Target, a bacterial MIP18 family-like domain-containing protein: MHIEIDHSNPIALQVLQALKSVLDPELAISIVDLGLIYKIDIHNNKAVIIMTLTTMGCPLFSVMQQDIRQAALSVPEIQEAEIQLTFSPPWSPDKMSNNAKAQLGKF

Starting binder, a 116-residue nanobody (VHH): QLQLVESGGGLVQAGGSLRLSCTASGSTRWMGWFRQGPGKEREFVAVIIWSSGATYYVDSVKGRFTISRDNAKNTLYLQMNSLKSEDTAVYYCAAGGLSDYETTYWGKGTRVTVSS

This is the structural model for those sequences.
């Protein structure tokens, strides 16, 4: 599980920590554990979160966006959150943490 | 195979109310409402996450629509108040099944027409 993030930036790490509590509404598993978060960029007071979905046509993406935005805005220094969806690279089960794989039973 | 049966659509004047119902043939992880207006793409309206009871709405219906459920009957409701002509659409019930994590089940839809 690899997230492109500046580990020396405490604001970026706080955003990551907040995102760990956001669950995929279909799977009820943390979006971080699912490997859906590819990159977190902080630009002044704006978090740019680059992410994917397990399937391209997820009907509940809007729910996920609401929760992600709320989580990012919970970090005091963040005033704006932008979510960018990408499938390059496409998601695969290999991006999941061992904890997420155990929760899904996909082995 | 999870089946979803909607009811409650119809013709109503602007400012009026309708209540939609959707009964699922089995247990679900979530149930929600989507709609497709004339010449538009299907859009998210509201959802309940079944285990937690958490609800979510698209901004344009907040304060006017209320999603609710009857767990004993596997039935989802959408109370639509203060209807506007922009709410005219076919409303679809949707659900995620307990054993089919990546499959979304859709009802046939129920038509709501809001006349001015």
């Amino acid at each position: 599980m690899h997230i492109e993030i500046d580990h020396s930036n405490p604001i970026a790490l706080q955003v990551l920590q907040a995102l760990k509590s956001v669950l995929d509404p279909e799977l009820a598993i943390s979006i971080v554990d699912l490997g859906l978060i590819y990159k977190i960029d902080i630009h002044n007071n704006k978090a740019v979160i680059i992410m994917t979905l397990t399937t391209m046509g997820c009907p509940l993406f809007s729910v996920m966006q609401q929760d992600i935005r709320q989580a990012a805005l919970s970090v005091p220094e963040i005033q704006e959150a932008e979510i960018q969806l990408t499938f390059s690279p496409p998601w695969s089960p290999d991006k999941m943490s061992n904890n997420a794989k155990a929760q899904l039973g996909k082995f | 195979q999870l089946q979803l049966v909607e009811s409650g659509g119809g013709l109503v004047q602007a400012g009026g109310s309708l209540r939609l119902s959707c009964t699922a043939s089995g247990s679900t992880r979530w149930m929600g409402w989507f709609r497709q207006g004339p010449g538009k793409e299907r859009e998210f309206v509201a959802v309940i996450i079944w285990s937690s009871g958490a609800t979510y709405y698209v901004d344009s219906v907040k304060g006017r629509f209320t999603i609710s459920r009857d767990n004993a009957k596997n039935t989802l409701y959408l109370q639509m108040n203060s209807l506007k002509s922009e709410d005219t659409a076919v409303y679809y019930c949707a659900a995620g099944g307990l054993s089919d994590y990546e499959t979304t089940y859709w009802g046939k839809g129920t038509r709501v027409t809001v006349s001015s």

The site comprised target loops around E26, L27, P59 and L60, and a helical stretch bearing S62, V63, Q66 and D67. Numbering is sequential along each chain, without an antibody scheme. All structures and binding outcomes here were computed, and none was measured in an assay.

The first variant, Y101I+T104V, was predicted to come out behind the starting binder. In CDR3, Y101 had rested against target L27 and T104 against target P59. The variant gave up an aromatic ring and two hydroxyls and could not be placed reliably, leaving the share of each replacement unclear. The start remained the working design.

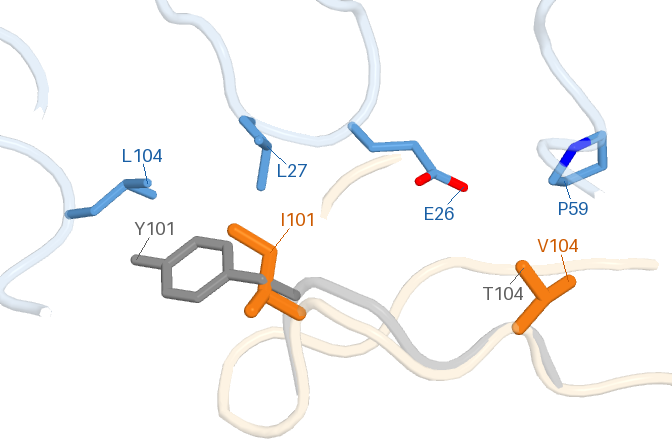
Y101I+T104V overlaid on the earlier pose near target E26, L27, P59 and L104, with old side chains gray, new ones orange and target residues blue. Dashes in these pictures mark polar contacts in a single prediction; the text counts only contacts that most of the models share.

Carrying Y101H, the binder formed a stronger predicted interaction than the working design. The smaller ring kept the contact with target L27, while binder V47 loosened against target L60. These contacts did not explain the gain. Y101H was carried forward.

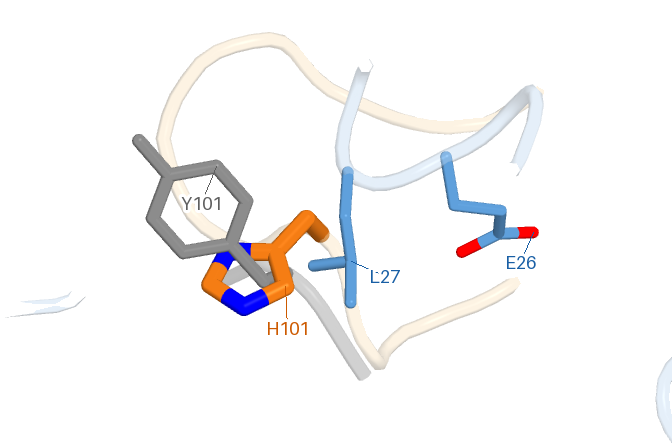
Y101H beside target E26 and L27.

After Y56K, modelled binding deteriorated sharply. Y56, on the strand leaving the CDR2 loop, had lain across target V63, Q66 and D67 and hydrogen-bonded to D67. Lysine might in principle pair with that aspartate, but no dependable pose emerged, suggesting that charge could not substitute for the broad ring.

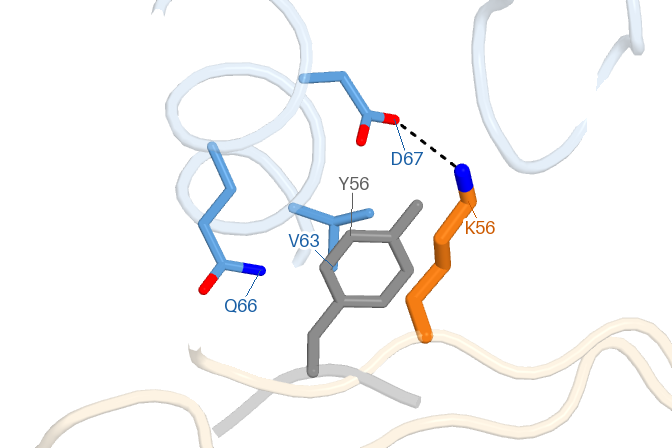
Y56K beside target V63, Q66 and D67.

W50V+E102F was expected to fall far behind the working design. W50 in CDR2 had made no consistent target contact, and E102 in CDR3 had only grazed target E26, T54 and T55. The variant's placement was uncertain. Phenylalanine may have suited that polar patch poorly, or the tryptophan may have supported its own loop.

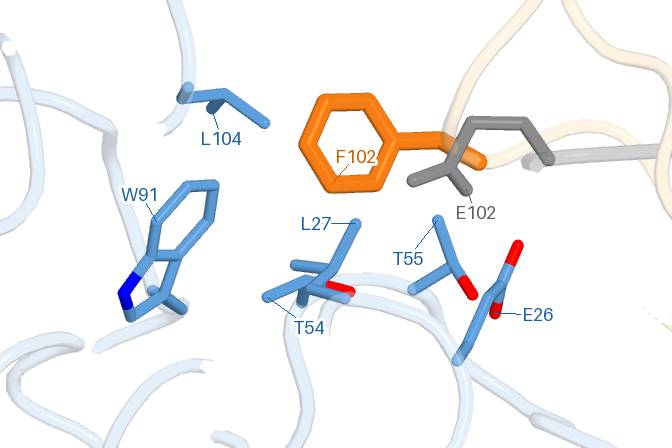
E102F among target E26, L27, T54, T55, W91 and L104.

With V47Y, the computed interaction was much weaker than the working design's. V47, at the base of CDR2, had lightly brushed target L60 and V63. No convincing pose was found with tyrosine, perhaps because the space was too tight for a large ring.

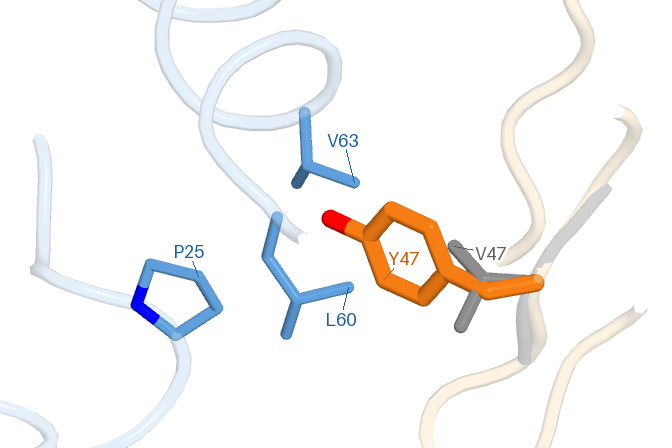
V47Y overlaid on the earlier pose near target P25, L60 and V63.

Predicted binding after W30Y declined. W30 in CDR1 had covered target P59 and L60 while hydrogen-bonding to target E26, and the variant lacked a settled pose. Tyrosine is also an aromatic donor, but its smaller ring and differently placed donor group probably could not serve both target loops.

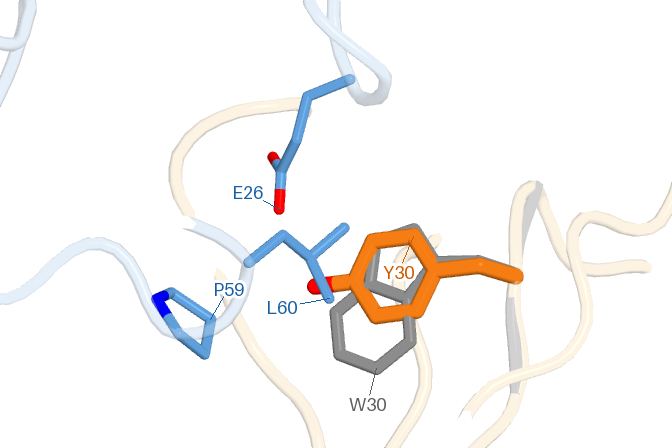
W30Y overlaid on the earlier pose near target E26, P59 and L60.

E102T was predicted to trail the working design. Glutamate had just reached target E26, T54 and T55, whereas threonine made no lasting contact. The shorter side chain may have given up a useful foothold at the rim.

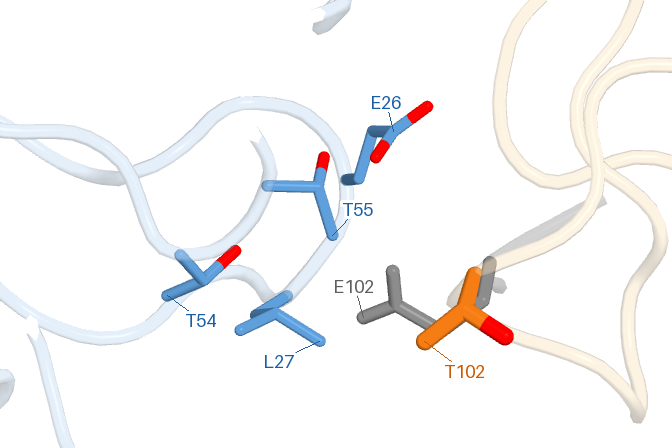
E102T near target E26, L27, T54 and T55.

Carrying Y56E+T104A, the binder formed a far weaker modelled interaction and could not be positioned with confidence. Glutamate replaced the ring that had bonded to target D67, plausibly bringing two negative charges together, while alanine offered target P59 less surface than threonine. The two effects were not separated.

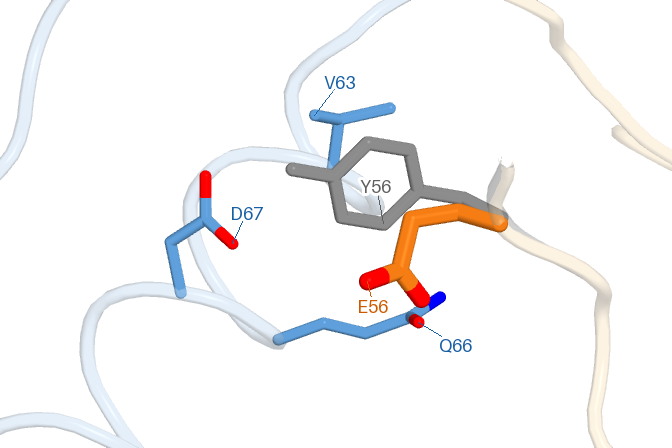
Y56E overlaid on the earlier pose near target V63, Q66 and D67.

After Y56L, computed binding dropped steeply. Leucine is hydrophobic but has neither tyrosine's flat face for the target helix nor its hydroxyl for target D67, and it yielded no trustworthy pose. Hydrophobicity alone appeared insufficient.

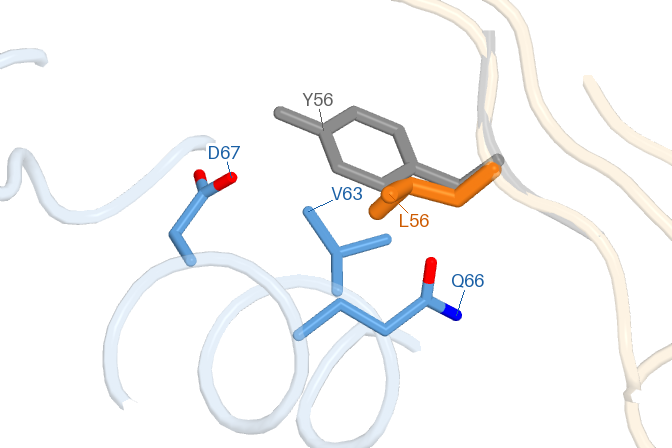
Y56L overlaid on the earlier pose near target V63, Q66 and D67.

A54K was predicted to come out ahead of the working design. Alanine at this CDR2 position had made no stable target contact, whereas lysine reached target D67 and formed a salt bridge. The gain probably came from adding a charge pair while binder Y56 stayed in place. A54K joined Y101H in the working design.

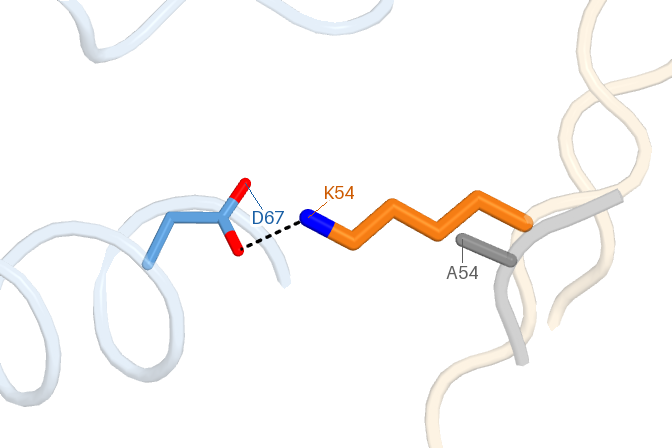
A54K beside target D67.

With Y56R+H101S, the predicted interaction was much weaker. The pair removed two rings, one from the target helix and one from target L27, and left the binding mode unresolved. Earlier variants suggested that losing Y56 could suffice, although serine's contribution was unknown.

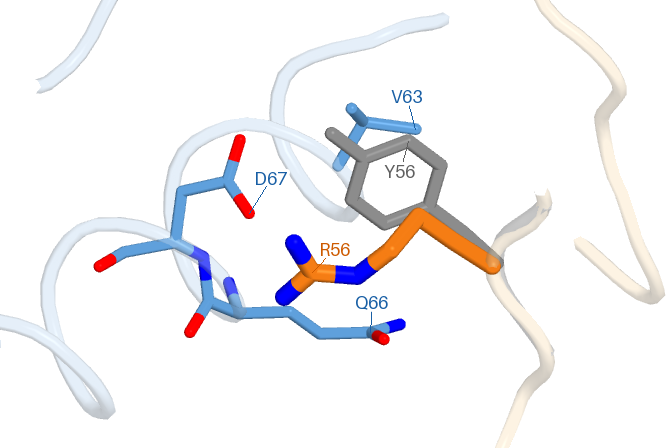
Y56R overlaid on the earlier pose near target V63, Q66 and D67.

Modelled binding after R29H+T104I deteriorated greatly. R29 in CDR1 had hydrogen-bonded to the backbone of target E26, and binder T104 had touched target P59. Histidine may have been too short or isoleucine too bulky, but no reliable pose was available to distinguish these explanations.

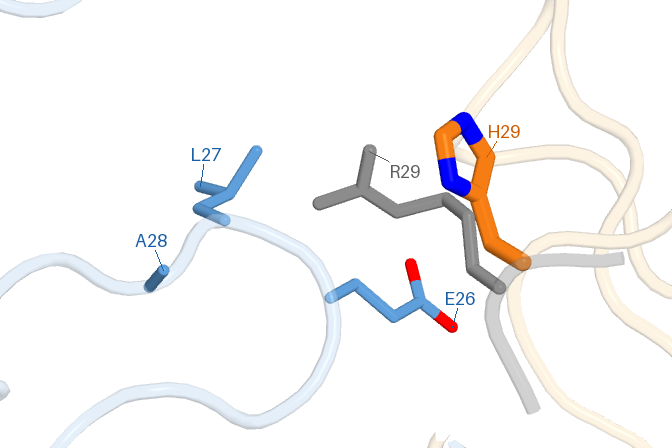
R29H beside target E26, L27 and A28.

Y56Q was expected to finish far behind the working design. Glutamine can donate a hydrogen bond, as tyrosine had to target D67, yet the variant found no well-defined placement. A flexible polar chain seemed a poor substitute for a ring lying across the helix.

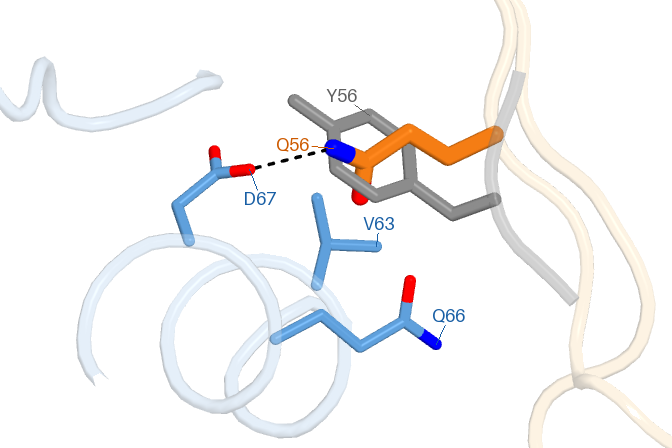
Y56Q beside target V63, Q66 and D67.

Carrying I49F+Y56H, the binder formed a weaker computed interaction than the working design. In CDR2, I49 had only skimmed target P25, while F49 settled against target P25 and L60. H56 kept the contact with target V63 and the hydrogen bond to D67 but lost tyrosine's packing against Q66 and D67. The setback was milder than in the other variants at position 56, possibly because a ring survived or because F49 compensated.

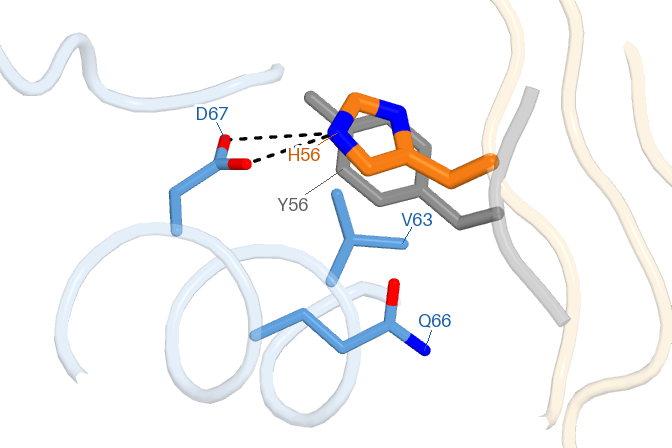
Y56H beside target V63, Q66 and D67.

After D100E+H101P, predicted binding improved. In CDR3, position 100 made no steady target contact with either side chain, while P101 kept histidine's contact with target L27 and added target F107. Binder R29 also reached F107 and binder V47 regained target L60, although binder E102 came close to the like-charged target E26. Proline may have shaped the loop favorably, but neither replacement was tried alone. Both were carried forward.

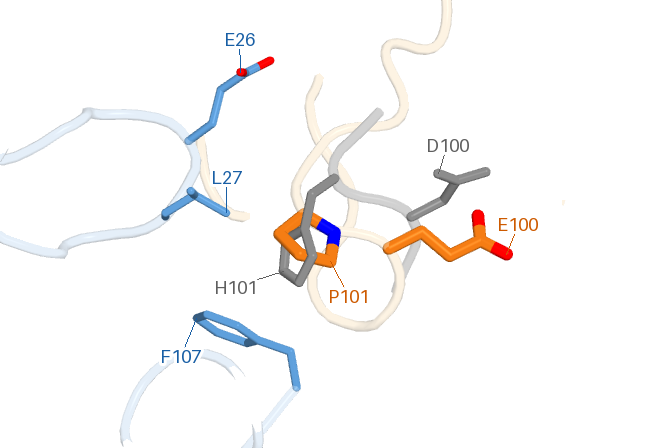
D100E+H101P near target E26, L27 and F107.

T104V was predicted to fall behind the working design. Valine still touched target P59, but binder V47 lost its contact with target V63. Threonine and valine are similar in shape, so the hydroxyl may have helped set the position of CDR3.

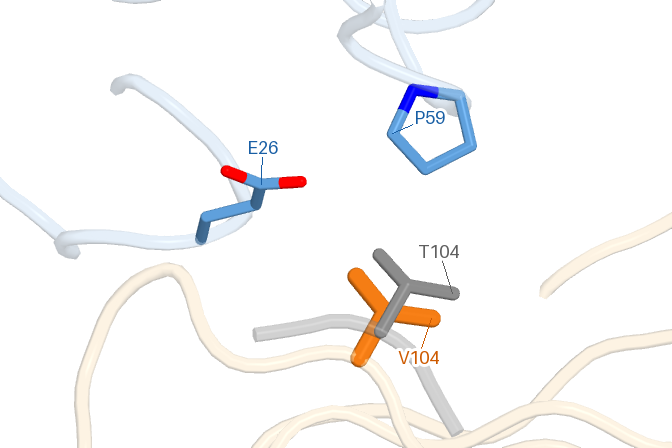
T104V near target E26 and P59.

With Y56M+E102R, the modelled interaction was far weaker than the working design's. R102 kept glutamate's contact with target L27 and hydrogen bond to target T54. It also formed salt bridges with target D24 and E26, a backbone hydrogen bond to E26 and added packing against T54. M56 still met target V63 and Q66 but lost D67, and binder V47 lost V63. The losses along the helix probably outweighed the new charge pairs, though arginine was never assessed alone.

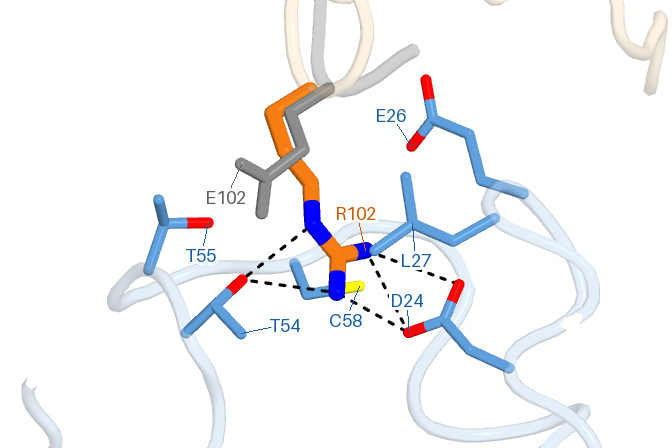
E102R among target D24, E26, L27, T54, T55 and C58.

The best design overall carried A54K+D100E+Y101P relative to the start. Its predicted binding was far better than the starting binder's, and its interface was modelled with moderate confidence.

Final sequence: QLQLVESGGGLVQAGGSLRLSCTASGSTRWMGWFRQGPGKEREFVAVIIWSSGKTYYVDSVKGRFTISRDNAKNTLYLQMNSLKSEDTAVYYCAAGGLSEPETTYWGKGTRVTVSS

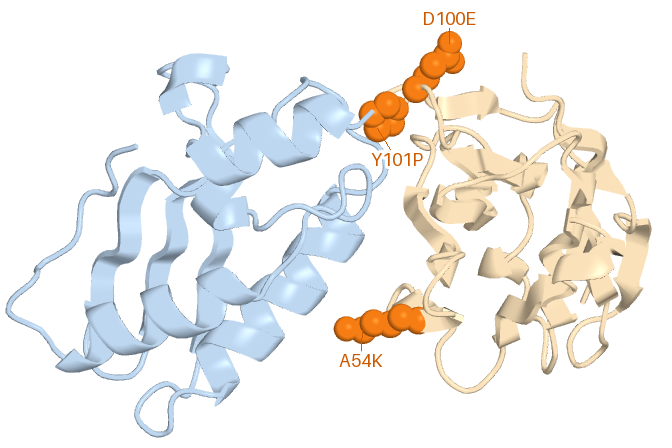
The whole final complex, with the target pale blue, the binder pale orange and the side chains that differ from the start as orange spheres.

Taken together, the predictions favored a binder that covered both the target helix and the neighboring loops. At the helix, they favored tyrosine at binder position 56, lying across target V63, Q66 and D67 and hydrogen-bonding to D67, with lysine at binder position 54 supplying the opposite charge. Binder F44 against target S62 and V63, and the backbone of binder Y57 bonded to target Q66, completed that patch but were never varied.

Around target P59 and L60, the preferred binder residues were tryptophan at 30, a compact valine at 47 and threonine at 104, alongside the unvaried F34. Near target E26, L27 and F107, the best model kept binder R29 and E102 and combined proline at 101 with glutamate at 100. The predictions disfavored every variant lacking Y56, as well as tyrosine at 30 or 47, threonine at 102 and valine at 104. Extra packing or salt bridges elsewhere did not rescue predicted binding once Y56 had been replaced.